The target is a plasmid maintenance system killer protein from the Terrabacteria group, possibly just one domain of it: MAFERQAYKRLDILEAAPNKEALMQLPSNRFEALSGDRKGQYSIRINNKWRICFNWPDDSPTPFNIEIVDYH

The starting nanobody, numbered sequentially rather than by an antibody scheme, is: QVQLQESGGGLVQAGGSLRLSCAASGSISSILRMGWYRQAPGKQRELLASINRVGKTYYADSVKDRFTISRDNAKNTVYLQINSLKPEDTAVYYCNSQVILIGKPSEDYWGQGTQVTVSS

Backbone model:
């Protein structure tokens, strides 16, 4: 199955979420707060290889700096 | 890459209406959001409205009672209905798309703009 279908499904989940707490409540997201060079960012899982990373501070109504990241 | 083409601007009398269109082409499946901005001479470009992949909309407070964003997925086209126009709405109106990329942050693509001029 194409990576695109998996990625767009997860992008739609991200874009529909009212806040980052809603993302945390879906276990398949594997929600993480990131550290190190990406401190202040979060991620949700696309598959074993790819995640979606983003910023979502408490005062923002939507996520931003959305990026698909390879975890090799 | 995404290309954006605006249309629908023009000269209109105060109190009138216009419907702006933005047709997207190219890598359209990677679009996260589309939106409308405007810029009047001597002013900063301002976000007016946006619509995301799932149809959620946003409106700036200054326009939310007069402007409506909508999308026709079959035509890959986003519209801005602008009603009860005032001379202070005179500006160049820009379509924007934000596009997801692999391995780097999302990018913005812009149309060339369409002029809206509101006479008293």

Every structure here, and every gain, loss or lack of change in binding, is computed rather than measured.

The first design makes N52I in CDR2, where the asparagine rests against target E15 and hydrogen-bonds to its backbone. It is predicted to bind better and becomes the incumbent, the best design so far and the base for further mutations. I52 gives up the hydrogen bond but touches both E15 and A16 on the target's helix, so added nonpolar contact may outweigh the loss.

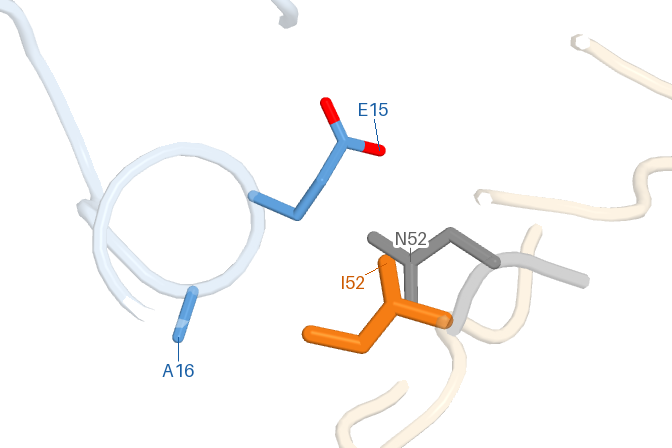
N52I beside target E15 and A16, with the old side chain gray, the new one orange and target residues blue. Only one of the repeated predictions is pictured each time, with dashes for its possible hydrogen bonds; the description keeps to bonds found in a majority of the models.

Next comes L32F+R53G+Y58F+P105V. L32 touches target Y8, L11 and E15, and R53 lies against target Y8 and salt-bridges D12. Y58 meets target P61, and P105 target N65 and E67. Predicted binding is greatly reduced, and no reliable pose emerges. Losing the salt bridge may contribute, but the mutations cannot be separated.

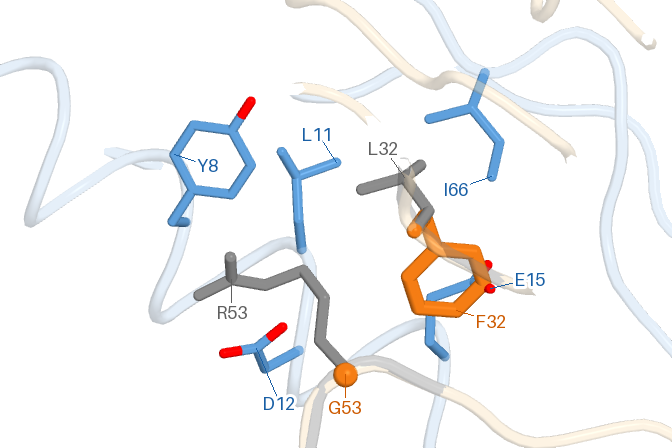
L32F and R53G laid onto the earlier pose, with target Y8, L11, D12, E15 and I66.

S29N changes a CDR1 serine that only grazes target Y8. This design is predicted to bind worse. The asparagine sits just as loosely, and binder R33 gains a hydrogen bond to the backbone of target P63, so the contacts don't explain the decline.

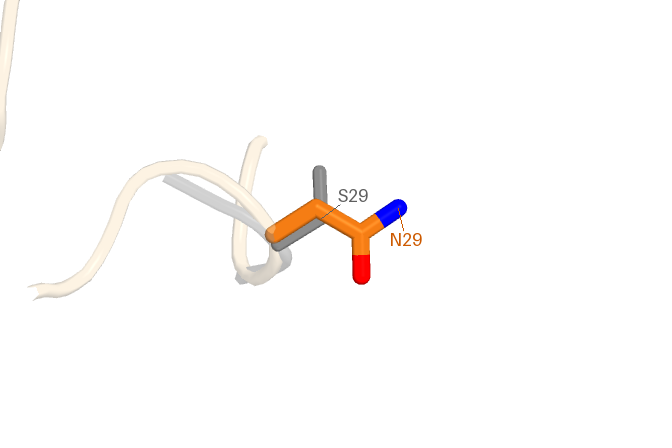
S29N, with no target residue close enough to draw.

In S30Y+I52F+I100L+G103S, the outgoing S30 and G103 merely brush target Y8 and E67 respectively. I52 contacts target E15 and A16, while I100 sits against target Y8, L11 and I66. The combination is predicted to impair binding severely, leaving no dependable pose. Crowding by the new aromatic rings is one possible cause.

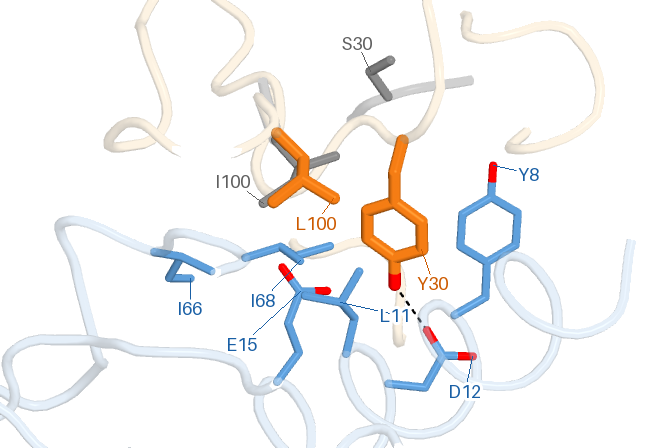
I100L and S30Y with target Y8, L11, D12, E15, I66 and I68.

S30M+K104M replaces two lightly engaged residues, S30 near target Y8 and K104 near target I66 and E67. Predicted binding is improved, and both mutations carry forward. M30 lies across target E4, A7, Y8 and L11, and the backbone of binder I31 gains a hydrogen bond to Y8. M104 remains peripheral. A flexible, nonpolar M30 covering this helix face is the likelier contributor, though the two arrive together.

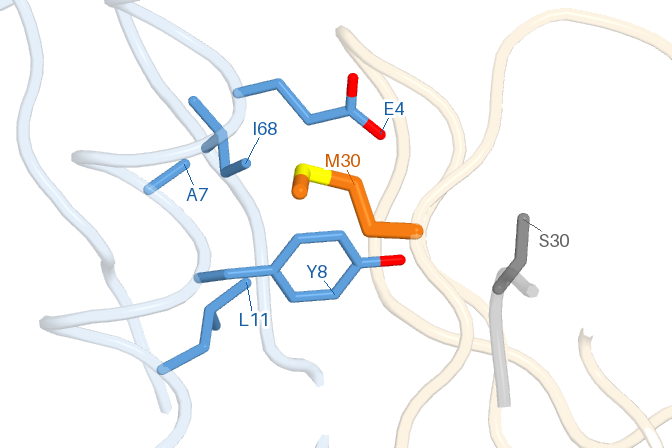
S30M with target E4, A7, Y8, L11 and I68.

M30R then swaps that methionine, with its contacts to target E4, A7, Y8 and L11, for a charged side chain. The design is predicted to bind far worse. R30 only skims Y8, and the backbone hydrogen bonds from binder I31 and R53 disappear, suggesting that methionine's packing matters in this background.

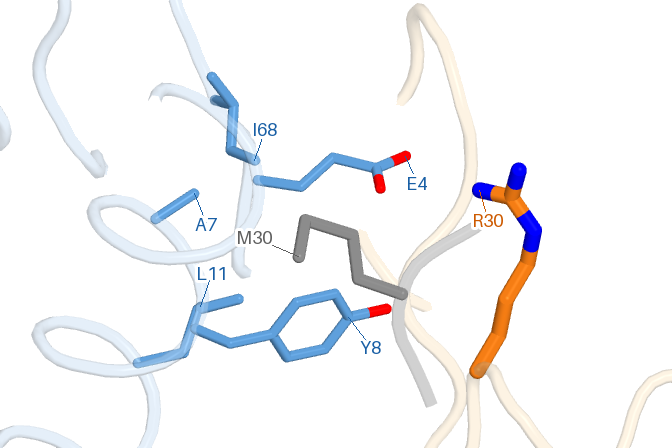
M30R with target E4, A7, Y8, L11 and I68.

S29N+G103N+M104K+S106N mostly alters CDR3. S29 hardly reaches target Y8, G103 and M104 sit loosely along target I66 to I68, and S106 already touches and hydrogen-bonds to I66. The set is predicted to improve binding and becomes the incumbent. N103 and binder L101 now pair backbone to backbone with target I68, the K104 backbone bonds to target E67, and N106 adds a bond to the backbone of target N65. Closer pairing with the target's strand probably explains the gain, although no single mutation can claim it. N29, unfavorable alone earlier, still makes little contact.

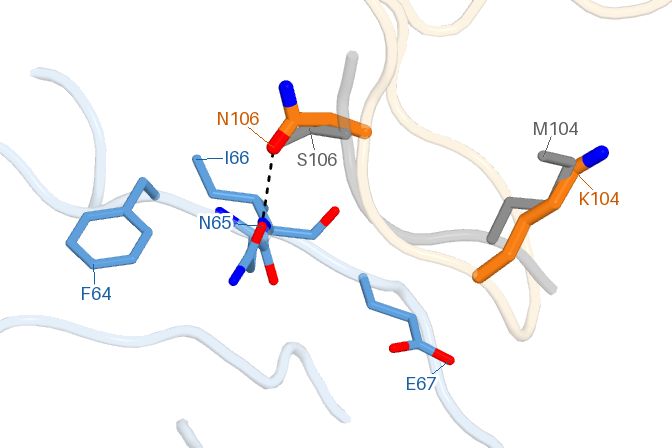
S106N and M104K along target F64, N65, I66 and E67.

N29Y+I100K+L101H+K104E changes N29, at the fringe of target Y8, and I100, which nestles against target L11, I66 and I68. It also replaces L101 and K104, whose backbones bond to target I68 and E67. Predicted binding drops steeply, with no trustworthy pose. Plausibly, lysine is poorly tolerated in the nonpolar patch, and E104 may be repelled by target E67.

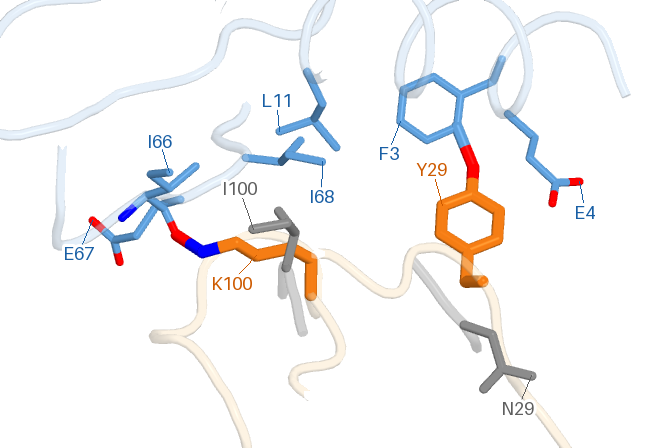
I100K and N29Y with target F3, E4, L11, I66, E67 and I68.

I52N restores the original asparagine where isoleucine now contacts only target E15. The reversion is predicted to bind much worse. The hydrogen bond to the E15 backbone returns, as does binder R33's salt bridge to E15. However, M30 loses target A7, and binder I31 and L32 lose contacts with target Y8, so the cost may lie in a shifted CDR1.

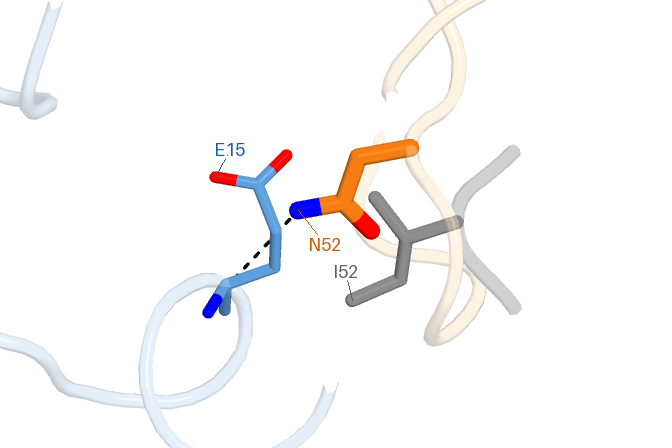
I52N beside target E15.

I52P+R53F+L101K+N103W spans two loops. In CDR2, I52 touches target E15, and R53 engages target Y8 and D12. In CDR3, L101 and N103 both pair with the backbone of target I68. Predicted binding is sharply reduced, and the nanobody cannot be placed with confidence. Proline could distort CDR2, and phenylalanine cannot form a salt bridge, but neither effect is isolated.

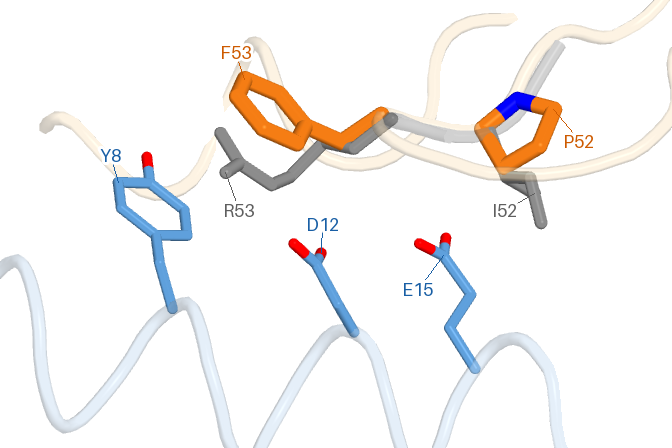
R53F and I52P laid onto the earlier pose, with target Y8, D12 and E15.

R53G alone removes the side chain that leans on target Y8 and pairs with the charge of target D12. It is predicted to impair binding greatly. Glycine keeps only a trace of contact with D12. Arginine seems to suit this site because its long stem covers the helix while its tip meets the acid.

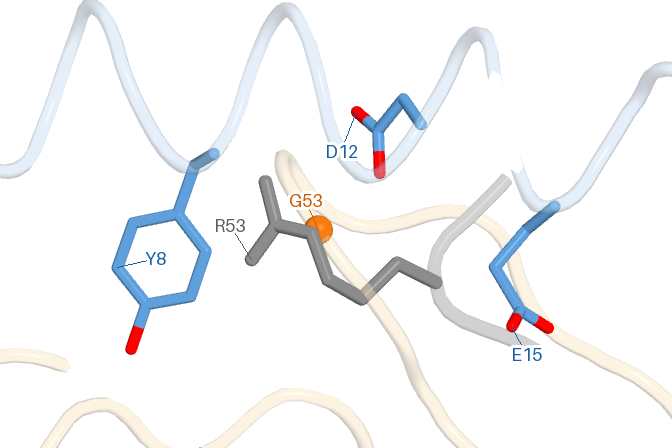
R53G with target Y8, D12 and E15.

L32S+R53V+L101K+N106R replaces that arginine again, along with L32, which contacts target Y8, L11 and E15. L101 bonds to target I68, and N106 to target N65 and I66. This design is predicted to bind far worse. K101 and R106 keep the backbone pairing, and R106 adds a salt bridge to target E15. But S32 scarcely reaches the helix and V53 retains only target Y8, losses that probably outweigh the new charge pair.

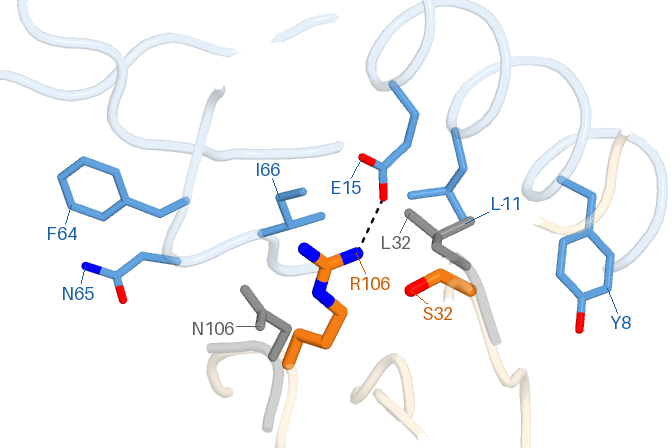
N106R and L32S with target Y8, L11, E15, F64, N65 and I66.

N103G+K104G strips the side chains from two residues whose backbones bond to target I68 and E67. Predicted binding is much reduced. G103 keeps its bond, but G104 loses the one to E67, and CDR1 sheds contacts with target A7 and Y8. Adjacent glycines may leave the loop too flexible to stay aligned.

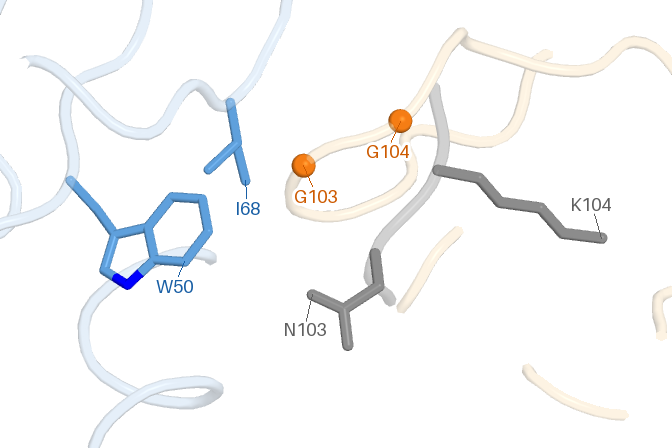
N103G and K104G with target W50 and I68, the old binder laid onto the new pose.

In M30R+I52N+K104R+N106S, M30 starts out covering target E4, A7, Y8 and L11, with I52 against target E15. K104 bonds to target E67, and N106 to target N65 and I66. The combination is predicted to bind far worse. R104 keeps its bond and N52 gains one to the E15 backbone, but R30 makes only glancing contact and S106 retains just the backbone pairing with I66. A looser hold on both helix and strand is the likely cause.

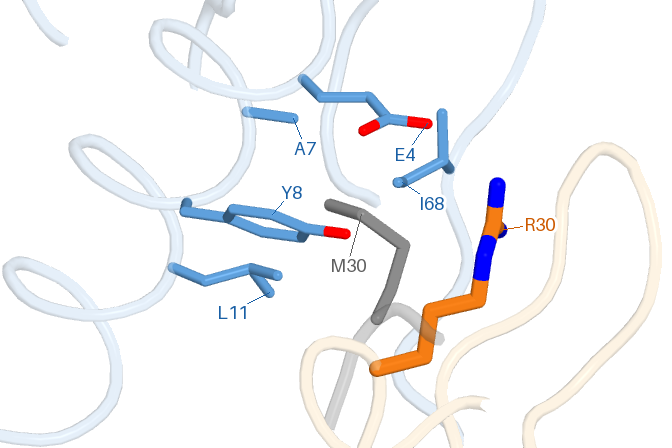
M30R near target E4, A7, Y8, L11 and I68.

M30R+I52N+I100V+I102T changes the same two helix-facing residues, plus I100, on target L11, I66 and I68, and I102, on target W50 and I68. Predicted binding is improved, making this the incumbent. V100 keeps its predecessor's partners and adds target E67, while T102 retains W50. N52 bonds to the backbone of target E15, binder R33 regains its salt bridge there, and R30 remains loosely engaged. Since M30R and I52N were each strongly unfavorable alone, the smaller CDR3 side chains may permit a fit that accommodates them, though the contacts don't establish how.

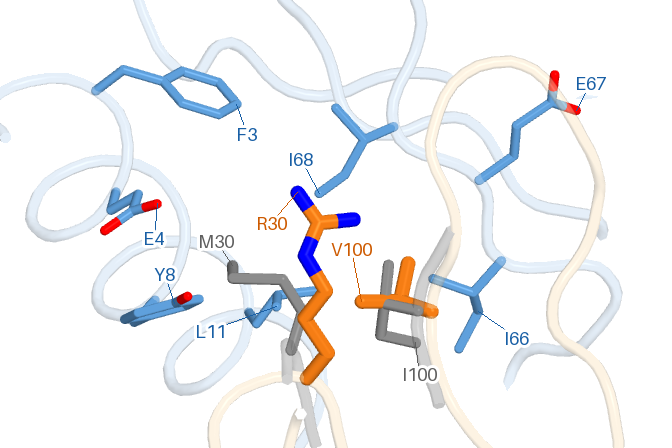
I100V and M30R with target F3, E4, Y8, L11, I66, E67 and I68.

N103I+K104Y replaces N103, now bonded to the backbones of target I68 and D70, and K104, whose backbone bonds to target E67. The pair is predicted to impair binding heavily. Neither new residue keeps a stable contact with the target, perhaps because branched and aromatic side chains disfavor the loop shape needed for pairing.

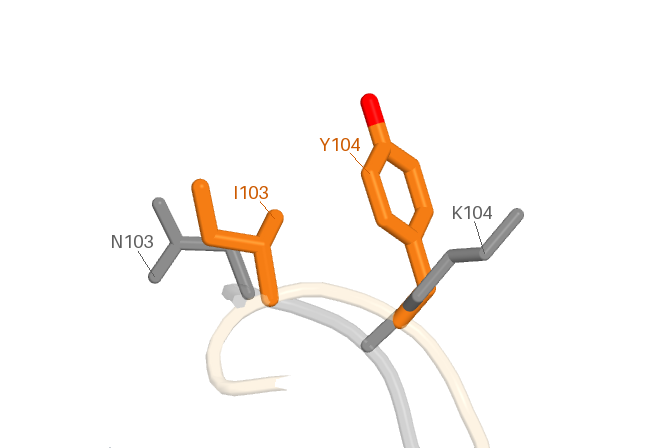
N103I and K104Y, the old binder laid onto the new pose, with no target residue near enough to draw.

The best design overall carries S29N+S30R+I100V+I102T+G103N+S106N relative to the start. It is predicted to bind far better than the starting nanobody, with a confidently modelled interface: QVQLQESGGGLVQAGGSLRLSCAASGSINRILRMGWYRQAPGKQRELLASINRVGKTYYADSVKDRFTISRDNAKNTVYLQINSLKPEDTAVYYCNSQVVLTNKPNEDYWGQGTQVTVSS

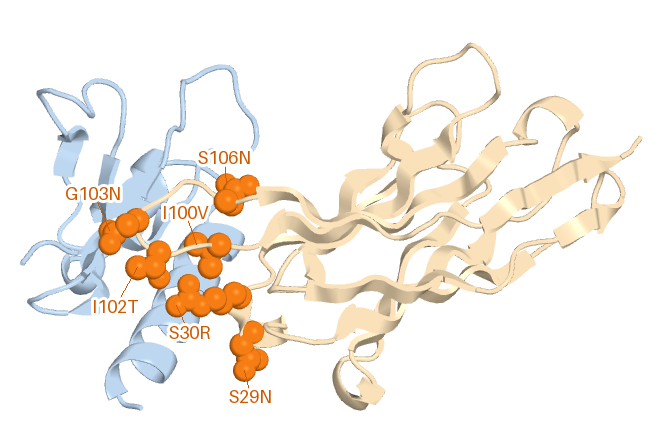
The whole final complex, with the target pale blue, the binder pale orange and side chains that differ from the start as orange spheres.

The predictions favor a binder that holds both the target's helix and its neighboring strand. Along the strand, binder L101, N103, K104 and N106 hydrogen-bond to the target's N65 to D70 stretch, largely through backbone atoms. The favored loop has asparagines at 103 and 106, a compact aliphatic residue at 100 against target L11, I66 and I68, and threonine or isoleucine at 102 beside target W50.

On the helix, the clearest preference is for binder R53 opposite target D12, accompanied by leucine at 32 and R33 near target E15. Binder positions 30 and 52 depend on context: methionine and isoleucine win the single-mutation comparisons, while arginine and asparagine come out ahead only alongside V100 and T102. The predictions argue against removing R53, or putting paired glycines or bulky hydrophobic residues at 103 and 104. More tentatively, since the evidence comes from larger combinations, they also disfavor a charge at 100 and a small polar residue at 32.